The target was a cupin from an unclassified Chloroflexota bacterium.

Target sequence: MSRPELEARLRSEGLDAGAWSNGPGDRYAAHLHGYDKVLVCTAGSIRFGLPEHGGSAVLAVGDRLDLPAGTTHDAVVGPAGVTCLEADLPAGRLAELCRRVAGEW

Starting minibinder sequence: SSEELIARLRALLEEARALHARGATPEEIRRINREFTELIEEFNEKYGVEEYLKHLDFFDGMHPALGRMFGISA

Here is the predicted structure of the unmutated complex.
Amino acid sequence: MSRPELEARLRSEGLDAGAWSNGPGDRYAAHLHGYDKVLVCTAGSIRFGLPEHGGSAVLAVGDRLDLPAGTTHDAVVGPAGVTCLEADLPAGRLAELCRRVAGEW
Amino acid sequence: SSEELIARLRALLEEARALHARGATPEEIRRINREFTELIEEFNEKYGVEEYLKHLDFFDGMHPALGRMFGISA
């Protein structure tokens, strides 16, 4: 699914997303936000570590992560870099932490 | 102290804003990201999530500001 199609899917849910990109192997320390985030990978890949849930969520192109406020996460960017769409929401808009595979959302 | 680390993060954020205003290079953006990552890792190691939550207003302002300035986030 192309980036414009993914943007349109997010807009159809009322989500206004911006894009960001990070380089191969970039790391981000564990942190959390007081707001909800929806993330969609549009190029490359990224792995989000989820220490409170004992695992991780890898996003490839078309995959989505619903990240509720207060969820601790870290990240490692895949070997080809990553581009993601991100929509930030007030806390309480997402029902649960949920990874959604391309084509299933 | 945790307040000292917050002051260091705040100073780094001010440096980031200055770099952004004059057109930060890709190398400068990578350095800023690395320094933020290292300081946050230090904060987590020394003080943990409970202390992080006491400063949540600062962090909730900081992370999106870096995203808007440099197009970086996680």

All structures and outcomes reported here were predicted by a model, and none was measured experimentally.

## Design 1: I40W + Y52D

I40W + Y52D ranked far worse than the starting sequence, which remained the template. In the binder, Ile40 of helix 2 had rested against target Ala29, while Tyr52 of helix 3 lay against target His31 and Leu32 and hydrogen-bonded to the Leu32 backbone. The variant could not be placed reliably. Crowding by tryptophan and loss of the tyrosine ring were both plausible causes.

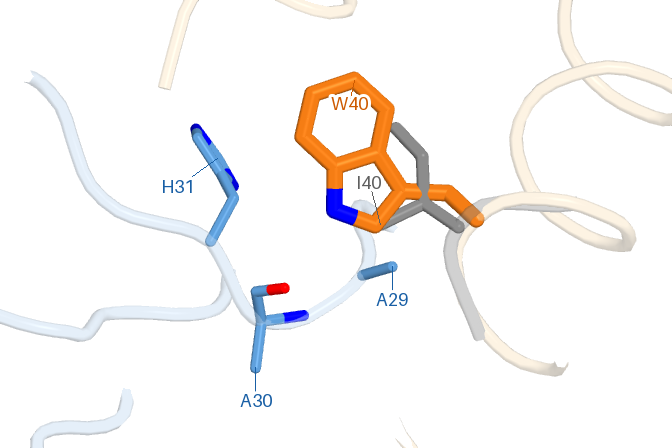
I40W near target Ala29, Ala30 and His31, with the variant laid onto the template's pose, the old side chain gray, the new one orange and target residues blue. Each close-up shows one of several predicted models, with close polar atoms joined by dashes; the text counts only contacts that most of the models share.

## Design 2: N44M + D60A

Predicted affinity was lower with N44M + D60A. Binder Asn44 and Asp60 had hydrogen-bonded to the backbone of target Ala30 and Gly34, respectively, and Asp60 also touched target Tyr35. Neither replacement offered an equivalent polar group, which may explain the decline, although the new binding geometry was uncertain.

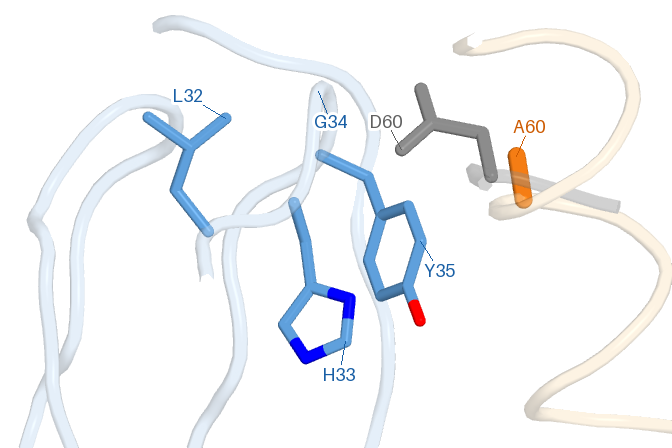
D60A beside target Leu32, His33, Gly34 and Tyr35.

## Design 3: E41Q + L53F

E41Q + L53F came out behind in the prediction. In the template, Glu41 met target Ala29 and Leu53 made a hydrophobic contact with target Leu32. One change removed a charge and the other added a bulky ring, but without a dependable model of the complex, their effects remained unresolved.

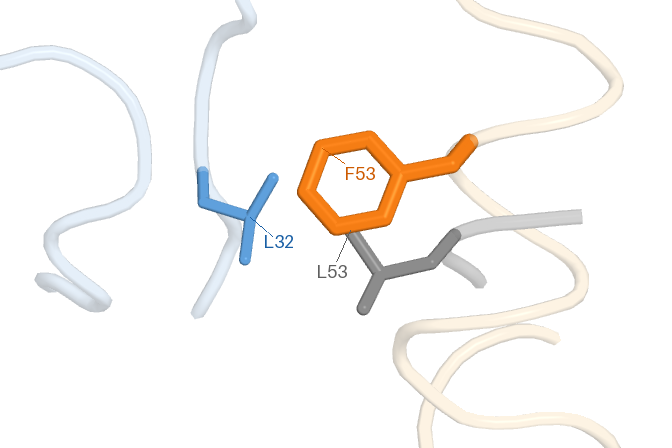
L53F beside target Leu32.

## Design 4: P64K

P64K ranked better and became the template. Lys64 kept the contact that proline had made with target Tyr35, and binder Leu56 gained one with target His33. Because proline lacks the backbone NH used in helical hydrogen bonds, replacing it may have let helix 3 settle more favorably against this target loop.

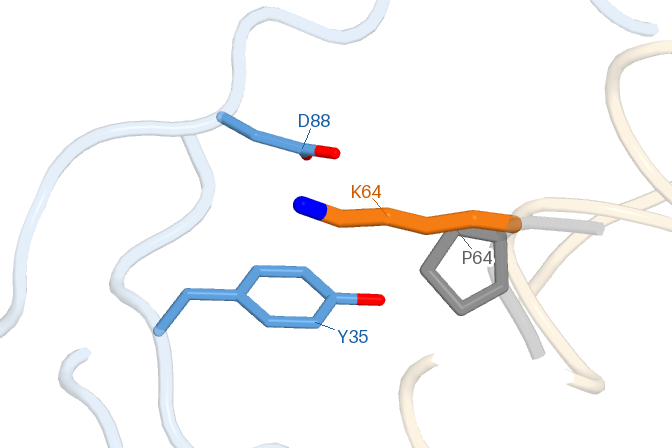
P64K with target Tyr35 and Asp88.

## Design 5: N33Q + T37N

N33Q + T37N ranked higher, and both helix 2 changes were carried forward. Thr37 had hydrogen-bonded to the backbone of target Arg27 and touched Ala29. Asn37 bonded to the backbone of both and leaned on target Tyr28. Binder residue 33 exchanged its Tyr28 contact for glancing ones in the same area, and binder Ser73 gained a backbone hydrogen bond to Tyr28. The Asn37 amide, both a donor and an acceptor, was a likely contributor, although it was not tested alone.

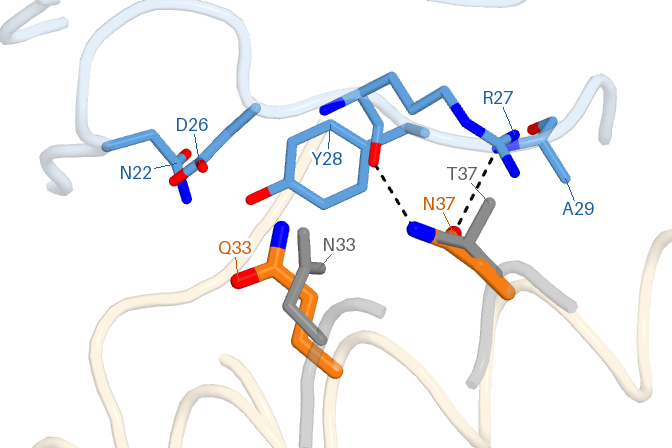
N33Q + T37N with target Asn22, Asp26, Arg27, Tyr28 and Ala29.

## Design 6: L56K

With L56K, predicted affinity was much lower. Leu56, in helix 3, had lain against target His33 and Gly34, whereas lysine made no lasting contact with the target. This loop surface apparently suited a compact hydrophobic group better than a flexible, charged one that is costly to remove from water.

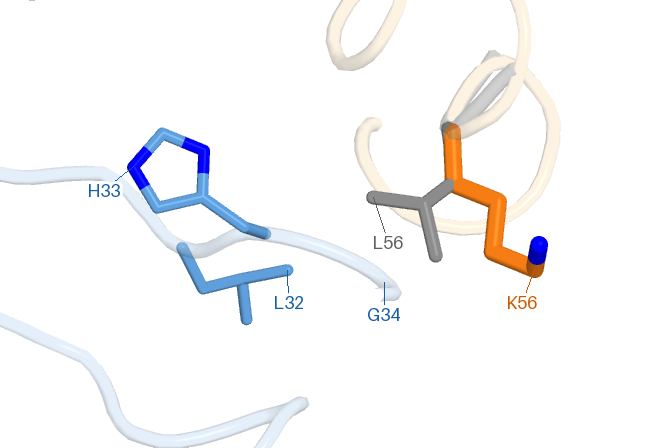
L56K near target Leu32, His33 and Gly34.

## Design 7: E28D + I40L

E28D + I40L came out far ahead in the prediction and replaced the template. Ile40 had contacted target Ala29, and Leu40 reached His31 as well. Binder Gln33 gained a hydrogen bond to target Asn22, and binder Asn37 and Ala74 gained contacts with target Ala29 and Trp20, respectively, while Leu53 lost target Leu32.

Binder residue 28 had no persistent target contact in either form. Leucine, which branches farther from the backbone and favors helices more than isoleucine, was therefore the likelier cause, though the changes were not separated.

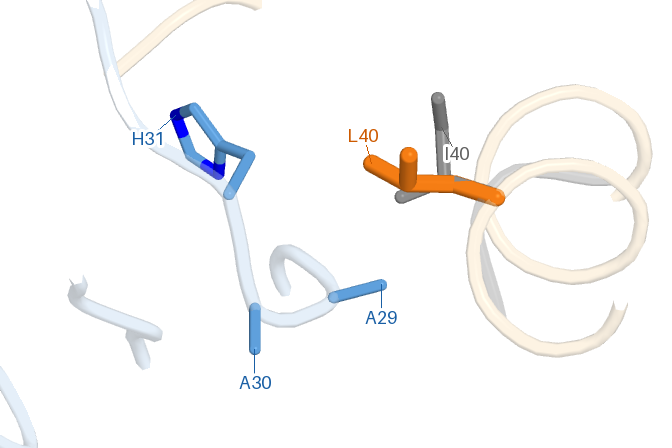
I40L with target Ala29, Ala30 and His31.

## Design 8: N44I + A74Q

N44I + A74Q ranked far lower. Isoleucine could not reproduce the hydrogen bond from Asn44 to the backbone of target Ala30, and only grazed that residue. At the binder's C-terminus, Gln74 retained several of alanine's interactions but lost the contact with target Trp20 and a backbone hydrogen bond to target His73. Binder Asn37 and Leu40 also lost packing against target Ala29. Either the missing amide at 44 or the larger terminal residue could have been responsible.

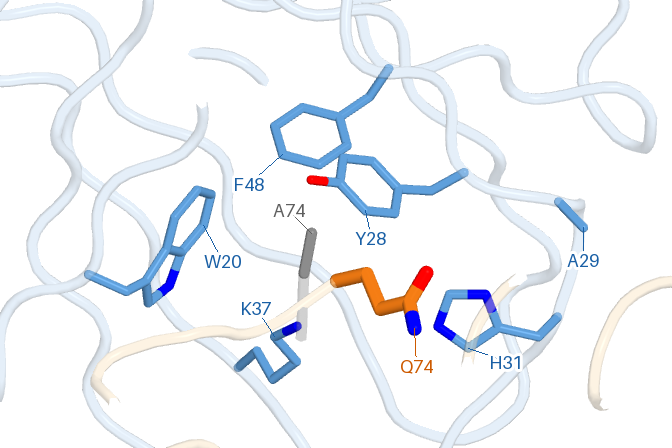
A74Q among target Trp20, Tyr28, Ala29, His31, Lys37 and Phe48.

## Design 9: Q33K + N37T

The design carrying Q33K + N37T fell far behind in the prediction. Gln33 had hydrogen-bonded to target Asn22 and the Arg27 backbone, whereas Lys33 merely brushed Asn22 and Tyr28. Thr37 still touched target Arg27 but lacked asparagine's hydrogen bonds to the Arg27 and Ala29 backbone. As in design 5, the result suggested that neutral amides suited this stretch of the target.

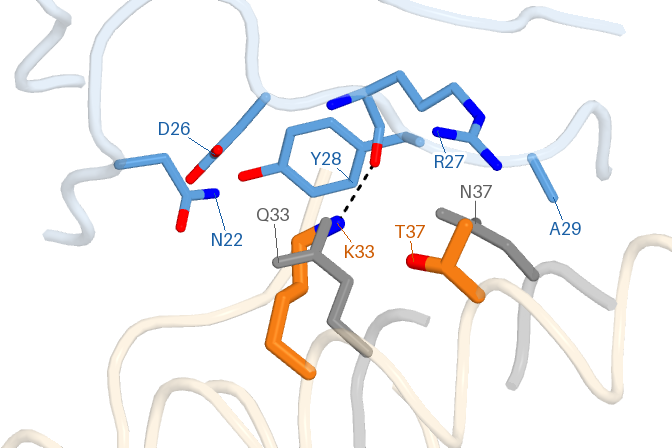
Q33K + N37T with target Asn22, Asp26, Arg27, Tyr28 and Ala29.

## Design 10: L40H + A74R

L40H + A74R ranked much worse. His40 contacted target Ala29 and His31 as leucine had, although with a more polar group. Arg74 formed a salt bridge with target Glu86 but gave up alanine's contacts with target Trp20 and Tyr28 and its backbone hydrogen bonds to target His31, Lys37 and His73. Binder Gln33 and Asn37 lost contacts too. The new charge pair apparently could not offset these disruptions.

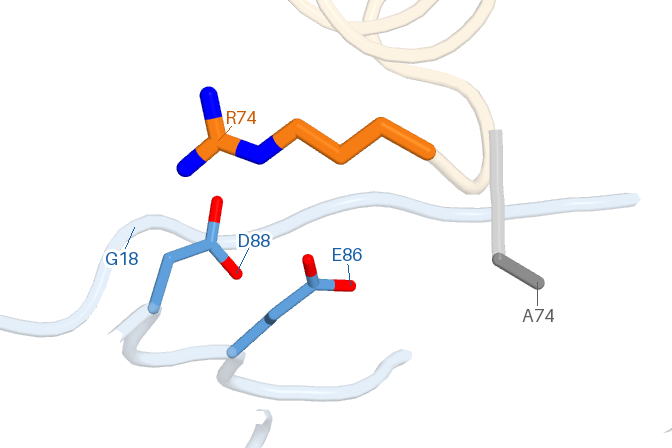
A74R with target Gly18, Glu86 and Asp88, the old binder laid onto the new pose.

## Design 11: N37W + K64A

Predicted affinity was far lower for N37W + K64A. Trp37 spread over target Tyr28, Ala29 and His31 but made none of asparagine's hydrogen bonds to the target backbone. Lys64 had reached target Tyr35 and Asp88, and the short alanine held neither. Both helices thus lost interactions, and either loss could have mattered.

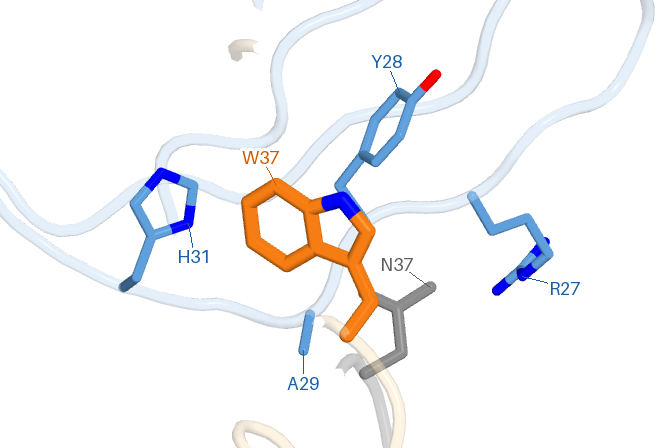
N37W with target Arg27, Tyr28, Ala29 and His31.

## Design 12: S73Y

S73Y ranked lower than the template. Ser73, in the binder's terminal loop, had made a backbone hydrogen bond to target Tyr28. Tyrosine nestled among target Trp20, Tyr28, His31, Phe48 and Ala75 and hydrogen-bonded to Asn22, His31 and His73. However, binder Gln33, Asn37 and Ala74 lost interactions with target Arg27, Ala29 and Trp20, respectively. Filling this largely aromatic pocket may have come at the expense of the fit elsewhere.

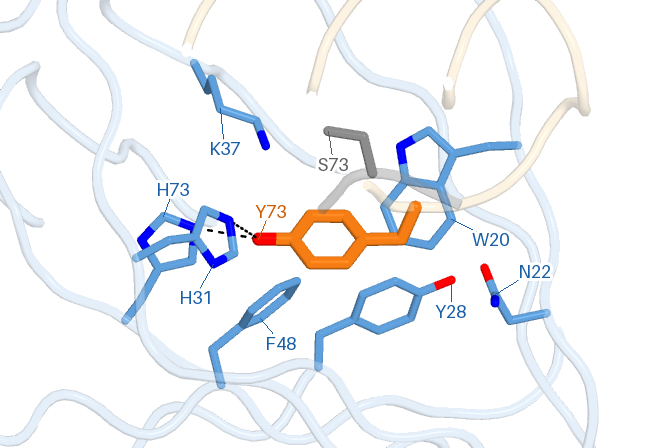
S73Y among target Trp20, Asn22, Tyr28, His31, Lys37, Phe48 and His73.

## Design 13: E41F + H63Y

E41F + H63Y came out far behind in the prediction. Glu41 had formed a salt bridge with target Arg27 and rested on Ala29, whereas phenylalanine only skimmed Ala29. Tyr63 preserved histidine's contacts with target His31 and His33 and added a hydrogen bond to His31. Binder Gln33, Asn37 and Ala74 suffered the same losses as in design 12. The missing salt bridge was a plausible cause, as was displacement by the larger ring at 63.

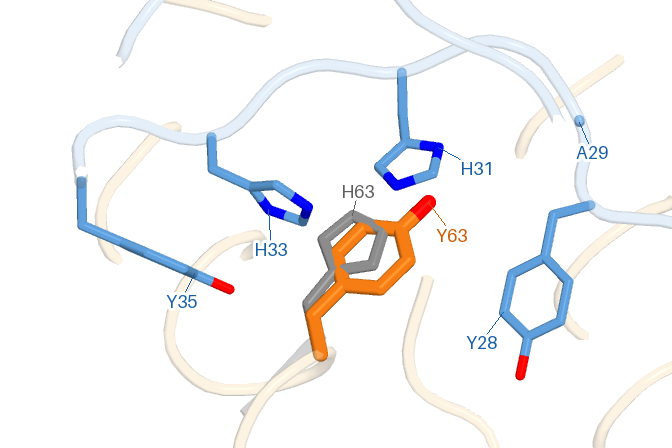
H63Y with target Tyr28, Ala29, His31, His33 and Tyr35.

## Design 14: E15D + I72L

E15D + I72L ranked better and was adopted as the template. Residue 15, in binder helix 1, did not engage the target in either form, and loop residue 72 made only marginal contact with target Asn22 and Tyr28 before and after. Binder Gln33 lost its interactions with those residues, and Ala74 lost a backbone hydrogen bond to target His33. The contacts did not explain the improvement.

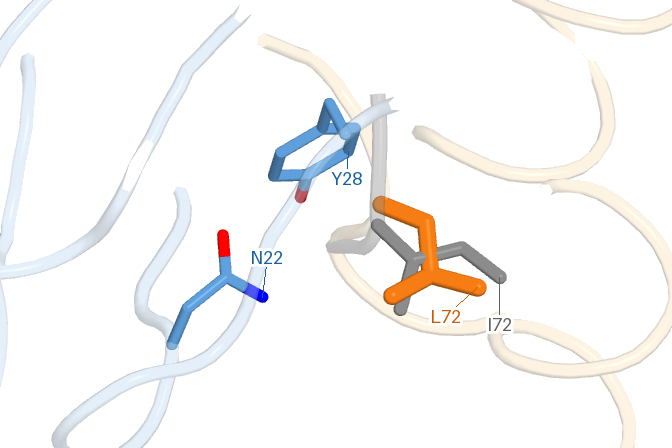
I72L near target Asn22 and Tyr28.

## Design 15: N37M + L72Y

With N37M + L72Y, the design ranked far lower. Met37 lay against target Tyr28 and Ala29 but lacked asparagine's hydrogen bonds, and binder Gln33 lost its bond to the target Arg27 backbone. Tyr72, like leucine, touched the target only lightly, although neighboring Gly71 gained a backbone hydrogen bond with target Ser21. The result again pointed to the amide at 37, without excluding a cost from Tyr72.

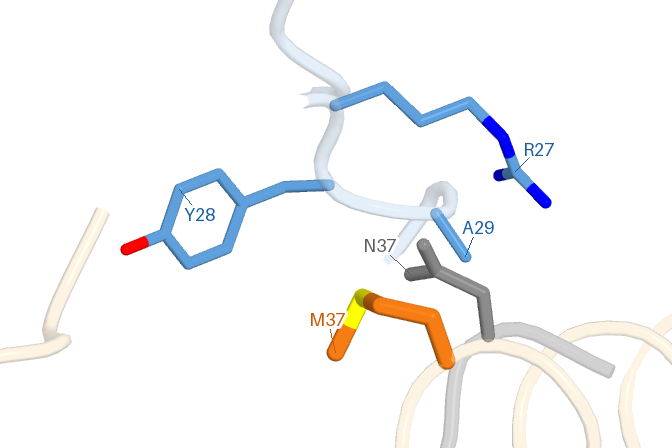
N37M with target Arg27, Tyr28 and Ala29.

## Design 16: D60V

D60V gave a much lower predicted affinity. Asp60 had sat against target His33 and Tyr35 and hydrogen-bonded to the Gly34 backbone. With valine, no reliable binding arrangement emerged. This single change implicated position 60 directly and, in keeping with design 2, suggested that the target loop needed a hydrogen-bond acceptor there.

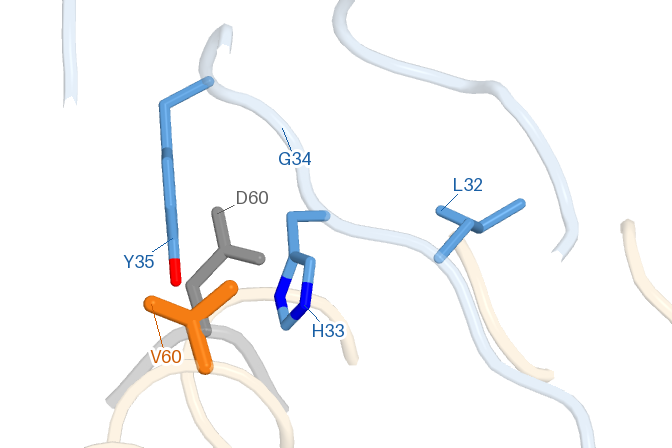
D60V beside target Leu32, His33, Gly34 and Tyr35.

## Design 17: R30K + F36L

R30K + F36L came out ahead in the prediction, and both changes were kept. Neither helix 2 position made sustained contact with the target before or after. An effect on the binder's own packing was possible, but the contacts offered no explanation.

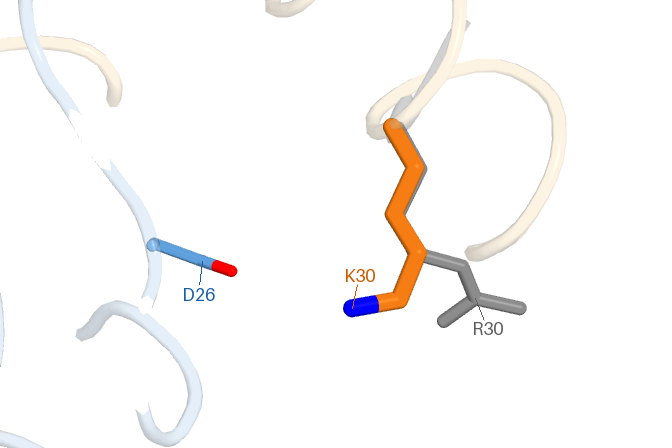
R30K with target Asp26.

## Final design and interface preferences

Design 17 was the best overall. It ranked far better than the starting sequence, had a confidently predicted interface, and carried E15D + E28D + R30K + N33Q + F36L + T37N + I40L + P64K + I72L.

Final sequence: SSEELIARLRALLEDARALHARGATPEDIKRIQRELNELLEEFNEKYGVEEYLKHLDFFDGMHKALGRMFGLSA

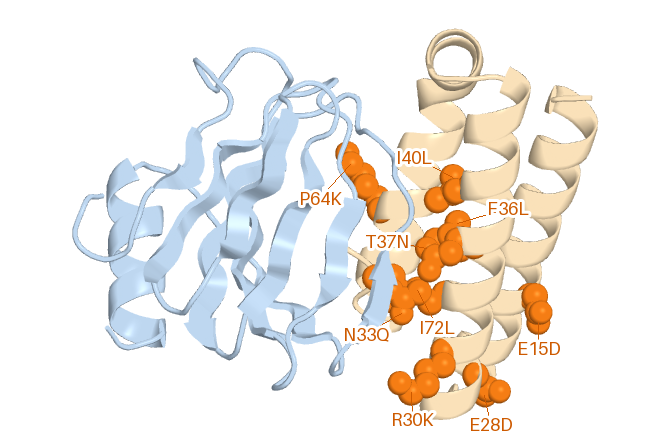
The final complex, with the target pale blue, the binder pale orange and side chains that differ from the start shown as orange spheres.

The predictions favored short polar side chains that hydrogen-bonded to the target's backbone: binder Asn37 at target Arg27 and Ala29, Asn44 at Ala30, and Asp60 at Gly34. Along binder helix 2, they also favored glutamine at 33, leucine at 40 against target Ala29, and glutamate at 41 opposite target Arg27. Helix 3 covered the target's His31 to Tyr35 loop with tyrosine at 52, leucines at 53 and 56, histidine at 63 and lysine at 64. In the binder's tail, the small Gly71, Ser73 and Ala74 made backbone hydrogen bonds in and around the pocket lined by target Trp20, Tyr28 and Phe48.

Single changes argued against lysine at binder position 56, valine at 60, proline at 64 and tyrosine at 73. Paired changes argued, less conclusively, against replacing the amides at 33, 37 and 44, placing aromatic rings at 40, 41 or 53, removing the ring at 52, or enlarging residues 63 and 74. Overall, the predictions favored keeping the backbone hydrogen bonds and a compact tail over adding contacts with bulkier side chains.